How does a binder cover a surface that mixes greasy side chains, exposed backbone and charges? Burying hydrophobic groups is favorable, but each polar group stripped of water needs a new partner in just the right place. That is the problem posed by this site on YajD, a putative HNH nuclease from Alphaproteobacteria.

The target sequence: MRKLCAAPGCEDVAAPGKARCPDHQDDQDRRRAARKAAAQATPHAAAARALYADPRWTAAARRFLERHPLCVDCGELGVVEPATDVDHVVPHKGDRQLFWDRSNWQPLCHRCHSRKTAREVWHAHRG

The starting binder, a nanobody: EVQLVESGGGVVQPGGSLRLSCVASRITVREKSMAWYRQTPGNQRDWLATILTNGKLGYADSVKGRFTVSRDNAKNTVYLQMNSLRPEDTALYYCRDIHSIYWGQGTLVTVSS

Predicted structure:
Amino acid sequence: MRKLCAAPGCEDVAAPGKARCPDHQDDQDRRRAARKAAAQATPHAAAARALYADPRWTAAARRFLERHPLCVDCGELGVVEPATDVDHVVPHKGDRQLFWDRSNWQPLCHRCHSRKTAREVWHAHRG
Amino acid sequence: EVQLVESGGGVVQPGGSLRLSCVASRITVREKSMAWYRQTPGNQRDWLATILTNGKLGYADSVKGRFTVSRDNAKNTVYLQMNSLRPEDTALYYCRDIHSIYWGQGTLVTVSS
Repeated sequence: MRKLCAAPGCEDVAAPGKARCPDHQDDQDRRRAARKAAAQATPHAAAARALYADPRWTAAARRFLERHPLCVDCGELGVVEPATDVDHVVPHKGDRQLFWDRSNWQPLCHRCHSRKTAREVWHAHRG
Repeated sequence: EVQLVESGGGVVQPGGSLRLSCVASRITVREKSMAWYRQTPGNQRDWLATILTNGKLGYADSVKGRFTVSRDNAKNTVYLQMNSLRPEDTALYYCRDIHSIYWGQGTLVTVSS
């Protein structure tokens, strides 16, 4: 038995544990890496890095999580998970006002925050 | 305990419009940042729109220009006006106070020809 590459028109065998043959998987990985690098090079990303570099951020986030200790995204499934990350609900895109607006902060566990961040990058660069 | 009741969902043709309502109890929506989400089976909820306590609005790129969030403080209600609906907008729609772990039952929107 063999698993064929998912790429349209390709008849090569998919790489172990992958949906595509090595060539098409490498091409997809390169395209994804290029999209991520382009996103990280934007003026929004540079402005965001500057905001997170503010030495007050870690302390403010920790204080917020002390007051909001539970992940808000996990709660519907009956799962109670500690919040470890402060998420900006409206993506700040480097905007200082949105970044520091506590009404725009929500408490998430790392898993939920990572999922939301990945979706935001995807939406920003689809096209 | 906080209760949120979403309503206004239904079946609509592509290009159509719907207005969703979210009536809150035991919180004052004016004092909260309220957000709309949607969910399709087997996926996590996607953020769509937020109205912050200061009235500033934020939208996901997938709905910007088509959806508008608003609130009516007198009715303790948040609205989502959805225009130019597409089949991919078919989902269960929820509202939430972004600081709360409580979710309502949602309201179903089906966009099909």

Numbering is sequential along each chain and follows no antibody scheme. However plausible they look, all structures and outcomes here are computed, not measured. Each round makes a substitution in the template, meaning the best design so far.

Q: A colleague thinks that His99→Tyr, in the binder's CDR3, binds more poorly than the template. Do you agree?

A: Yes, predicted binding is far poorer. His99 lies against the target's Phe64 and His68 and hydrogen-bonds to the backbone of its Trp105. With tyrosine, no reliable complex emerges. The longer ring may not fit so close to the target's main chain.

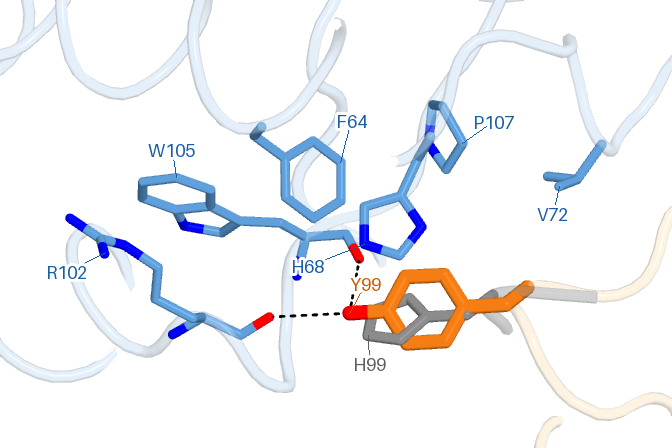
His99→Tyr, with the old side chain in gray, the new in orange, and target residues including Phe64, His68 and Trp105 in blue. Only one of the repeated predictions is pictured each time, with dashes for its possible hydrogen bonds; the text goes by what most predictions agree on, which may be fewer bonds.

Q: Should Arg96→Phe, also in CDR3, count as a gain-of-binding substitution?

A: No, it brings a large predicted loss. Arg96 touches the target's Val72 and hydrogen-bonds to its Gln106, whereas the variant cannot be placed with confidence. Phenylalanine could suit the valine, but it offers the glutamine no comparable polar partner, which may matter.

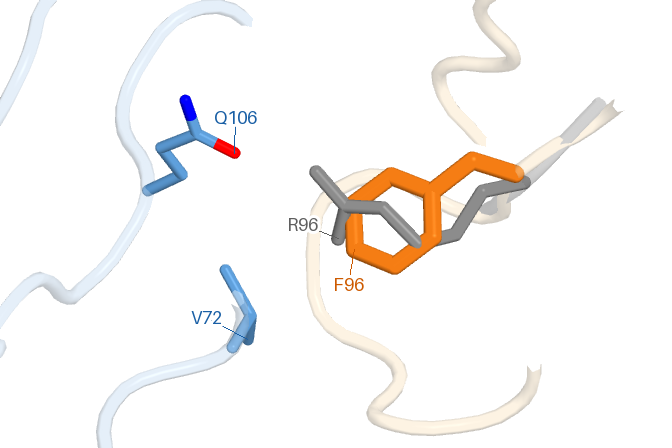
Arg96→Phe laid onto the template's pose, with target Val72 and Gln106.

Q: Is Ser100→Val, in the same loop, likely to harm binding?

A: Yes, the predicted harm is large. Ser100 only grazes the target's Val72, yet valine here leaves the binding arrangement uncertain. So faint a contact does not explain the loss.

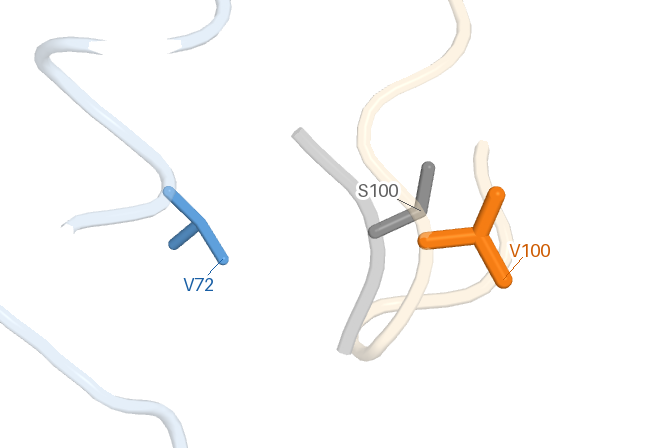
Ser100→Val beside target Val72.

Q: True or false: Ser33→Asp, in CDR1, would outperform the template.

A: False, it is predicted to fall far short. Ser33 hydrogen-bonds to the backbone of the target's Ser103, and the aspartate variant has no dependable fit. A hydroxyl can donate a hydrogen bond, while a carboxylate cannot and is costly to bury. Either difference could be responsible.

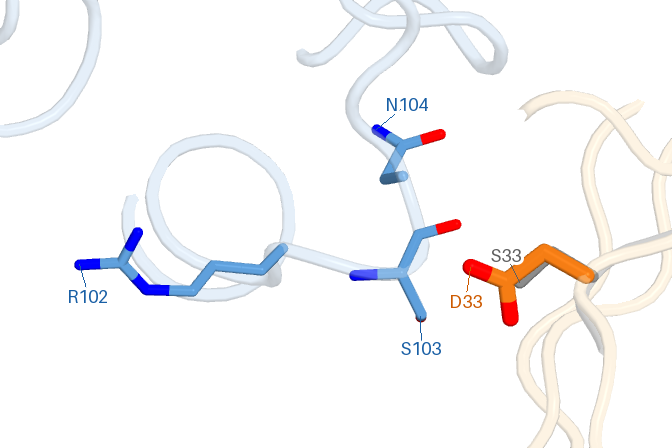
Ser33→Asp laid onto the template's pose, with target Arg102, Ser103 and Asn104.

Q: Does the Ser100→Thr variant bind more tightly than the template?

A: No, modelled binding is essentially unchanged, and serine stays. Both residues merely brush the target's Val72. Threonine has nearly the shape of valine, so branching alone is unlikely to explain valine's result at this CDR3 position.

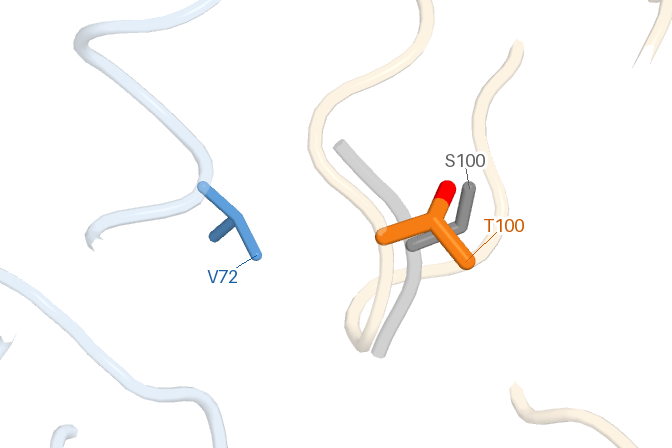
Ser100→Thr beside target Val72.

Q: Suppose we drop Thr53→Arg, in CDR2, from the panel. Would we miss a better binder?

A: No, it is expected to bind about the same, so threonine remains. Arginine rests on the target's Ser103 as threonine does, and its charge finds no partner. Elsewhere, the binder's Arg45 loses its salt bridge to the target's Glu76, with no evident net cost.

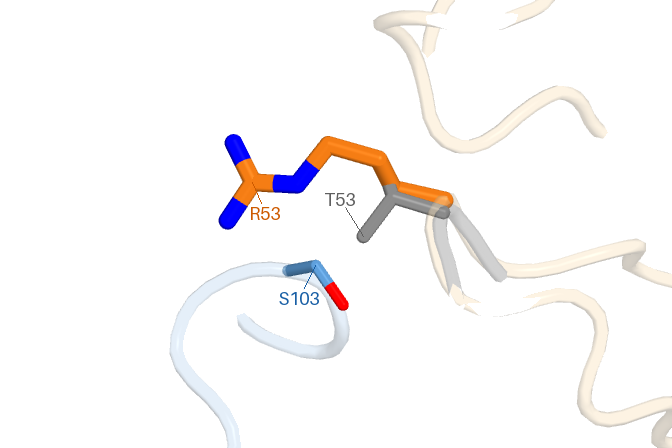
Thr53→Arg beside target Ser103.

Q: Would a colleague be justified in saying that Arg96→Leu weakens binding?

A: Yes, the prediction is far weaker. Arginine's contacts with the target's Val72 and Gln106 give way to a complex too uncertain to interpret. As with phenylalanine, a purely hydrophobic side chain seems ill suited to this partly polar spot.

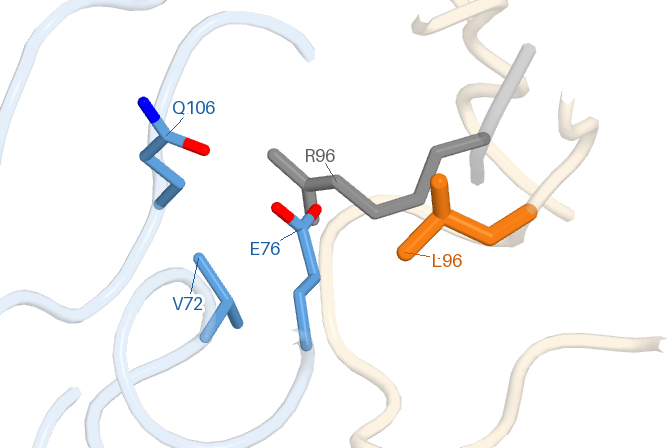
Arg96→Leu with target Val72, Glu76 and Gln106.

Q: Should Arg96→Lys be considered a gain in binding?

A: No, it loses predicted binding, though less severely than leucine. Lysine leaves the target's Val72 and Gln106 for a salt bridge with its Glu76, and the binder's Arg45 loses its own hold on that glutamate. Binder His99 also slips off target His68. New contacts, from binder Ser33 to target Ser103 and from binder Ile101 to target Gly75 and Glu76, apparently do not compensate. Keeping the charge does not guarantee keeping the partners.

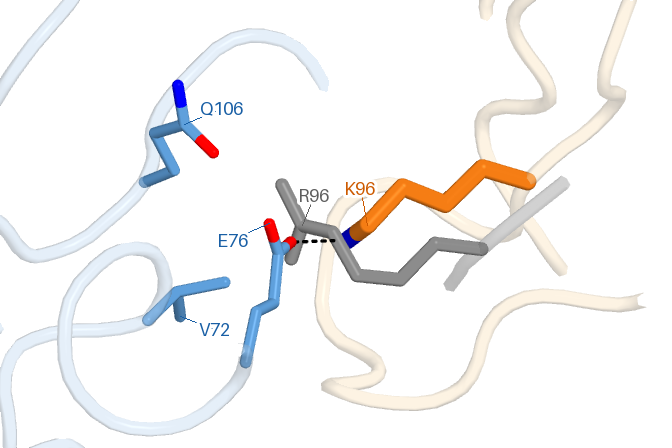
Arg96→Lys with target Val72, Glu76 and Gln106.

Q: Is Thr50→Pro, in CDR2, likely to be harmful?

A: Yes, computed binding falls sharply. Thr50 sits against the target's Val90, and with proline no trustworthy arrangement is found. Proline lacks a backbone NH and restricts the chain's geometry, so it may distort this stretch of the binder.

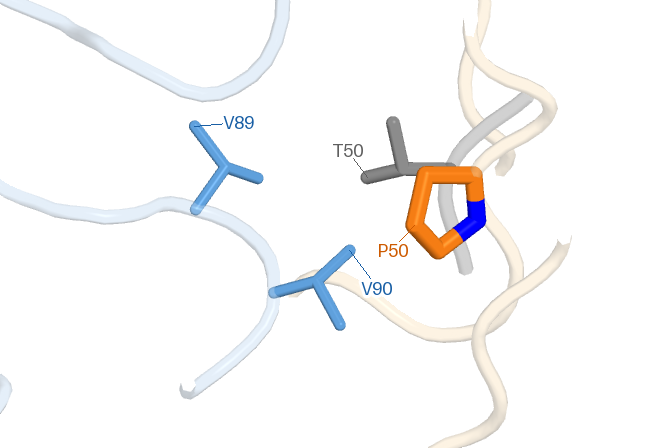
Thr50→Pro with target Val89 and Val90.

Q: True or false: His99→Gln would outperform the template.

A: True, by a wide predicted margin, and Gln99 enters the template. It gives up histidine's contact with the target's His68, keeps the packing against Phe64 and the hydrogen bond to the Trp105 backbone, and also bonds to the backbone of target Arg102. A slim, flexible amide can probably reach main-chain groups that the rigid rings of histidine and tyrosine cannot satisfy together.

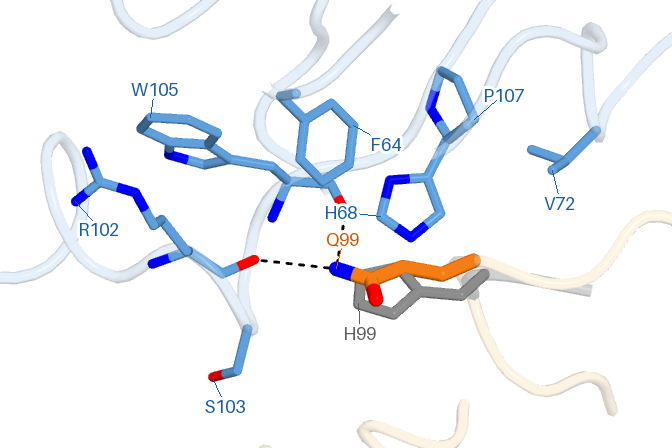
His99→Gln with target residues including Phe64, His68, Arg102 and Trp105.

Q: Does Ile98→Val, next door in CDR3, bind more tightly than this new template?

A: No, predicted binding is comparable, and isoleucine stays. Ile98 touches the target's Val89 and Asn104, while the shorter valine reaches only Val89. The binder's Ser33 gains a hydrogen bond to target Ser103, and its Thr50 a contact with target Val89, perhaps offsetting the missing carbon.

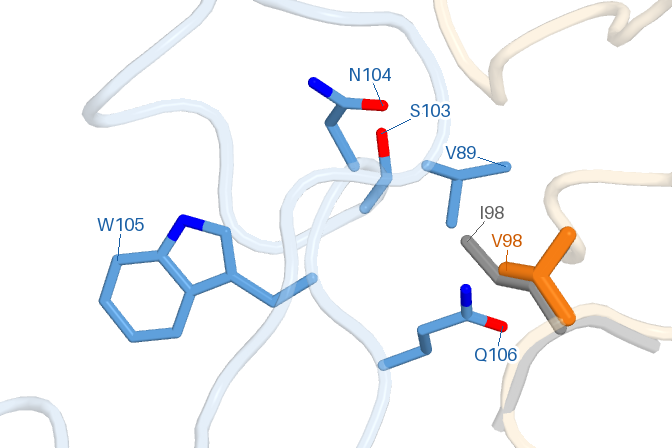
Ile98→Val with target residues including Val89 and Asn104.

Q: If we drop Arg96→His from the panel, do we miss a better binder?

A: Yes, it is predicted to bind better, so His96 joins Gln99 in the template. Histidine keeps the contact with the target's Val72 but gives up arginine's hydrogen bond to Gln106. That target glutamine now bonds to the backbone of binder Ile98, and binder Arg45 gains a salt bridge to target Asp73. The bond from position 96 is thus dispensable. A compact polar ring may let the loop settle against the target in a way that long cations and purely hydrophobic groups do not.

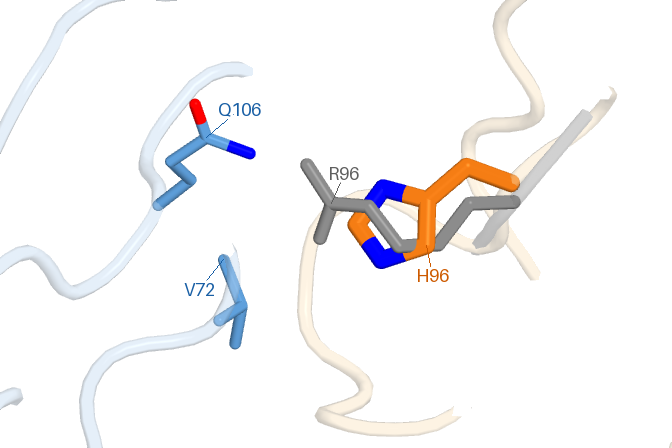
Arg96→His with target Val72 and Gln106.

Q: My colleague suspects that Ile98→Leu binds more poorly than the template. What is your opinion?

A: The prediction agrees: binding is poorer. Leucine retains the contact with the target's Val89 and the backbone bond to its Gln106, but loses touch with its Asn104. Elsewhere, binder Gln44 newly meets target Arg119. Valine also loses Asn104, without penalty on the earlier template, so the likelier cause is that leucine branches one carbon farther from the backbone.

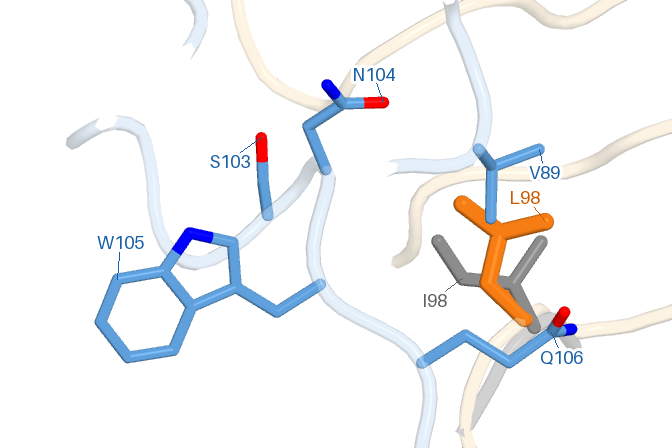
Ile98→Leu with target residues including Val89, Asn104 and Gln106.

Q: Does Ile98→Gln qualify as a gain-of-binding substitution?

A: No, the modelled loss is large. Glutamine still touches the target's Val89, but the contact with Asn104 and the bond to Gln106 disappear, and binder Ile101 parts from target Val72. A new hydrogen bond between binder Asn54 and target Asp101 does not rescue it. The amide that suits position 99 seems a poor match for this hydrophobic neighbor.

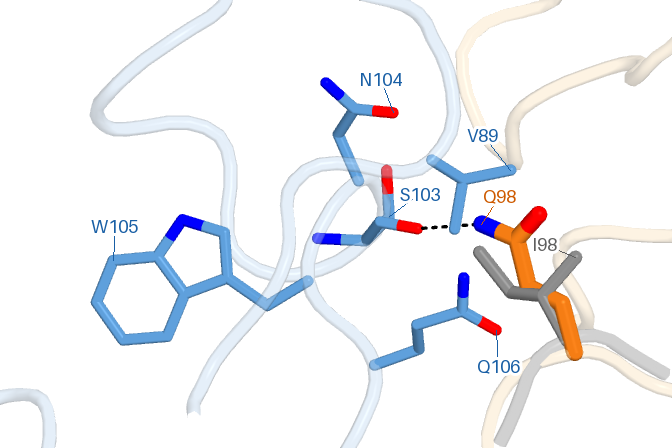
Ile98→Gln with target residues including Val89, Asn104 and Gln106.

Q: Is Ile98→Met likely to hurt binding?

A: Yes, it is predicted to hurt badly. Where isoleucine engages the target's Val89, Asn104 and Gln106, methionine yields no convincing complex. It is hydrophobic but long and unbranched, which suggests that shape matters here as well as greasiness.

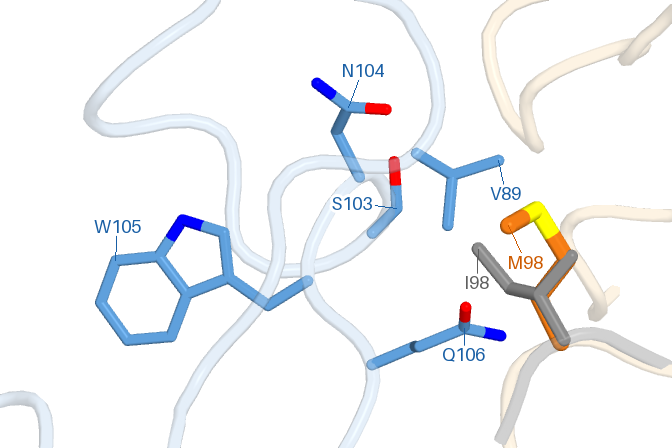
Ile98→Met laid onto the template's pose, with target residues including Val89, Asn104 and Gln106.

Q: True or false: Ser100→Ala would outperform the template.

A: False, the two are predicted to tie, and serine is kept. Alanine, like serine, scarcely reaches the target's Val72, so the hydroxyl appears unnecessary. Valine's trouble may lie in combining bulk with a lack of polarity, though the contacts do not show this.

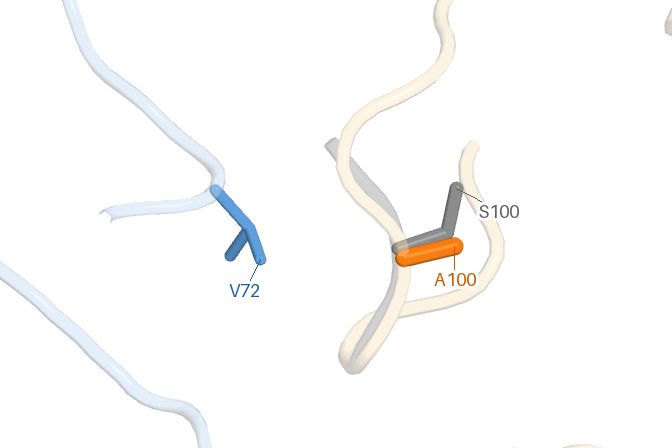
Ser100→Ala beside target Val72.

The best design overall carries Arg96→His/His99→Gln. It is predicted to bind far better than the starting nanobody, and its interface is modelled with confidence.

Its sequence: EVQLVESGGGVVQPGGSLRLSCVASRITVREKSMAWYRQTPGNQRDWLATILTNGKLGYADSVKGRFTVSRDNAKNTVYLQMNSLRPEDTALYYCHDIQSIYWGQGTLVTVSS

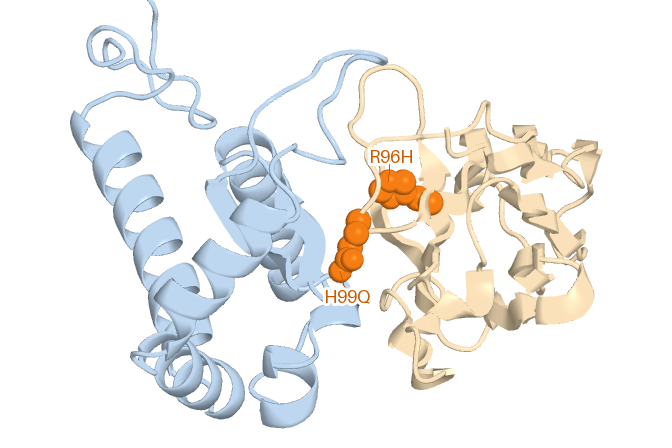
The whole final complex, with the target in pale blue, the binder in pale orange, and the Arg96→His/His99→Gln side chains as orange spheres.

What, then, does this target want? The predictions favor a CDR3 that pairs close packing with hydrogen bonds involving the main chain. At binder position 99 they favor glutamine, which lies on the target's Phe64 and reaches the backbone of its Arg102 and Trp105. At 96 they favor a compact, polar histidine against target Val72. At 98 they favor a hydrophobic side chain branched at its first carbon, isoleucine or valine, against target Val89. Position 100 accepts serine, threonine or alanine, and position 53 threonine or arginine.

Around this core, the predictions support keeping the binder's Ser33 and Thr50, though each is compared with only one alternative. The modelled interface also sets binder Trp47 against target Val89, Val90 and Pro91, and binder Ile101 against target Leu70 and Val72. Binder Arg45 and Asp46 form salt bridges with target Asp73 and Arg119, respectively. No round substitutes these latter residues, so their importance is untested.

The predictions disfavor tyrosine at binder position 99; phenylalanine, leucine or lysine at 96; leucine, methionine or glutamine at 98; valine at 100; aspartate at 33; and proline at 50. At the heart of this site, they reward a side chain whose shape fits as well as its polarity.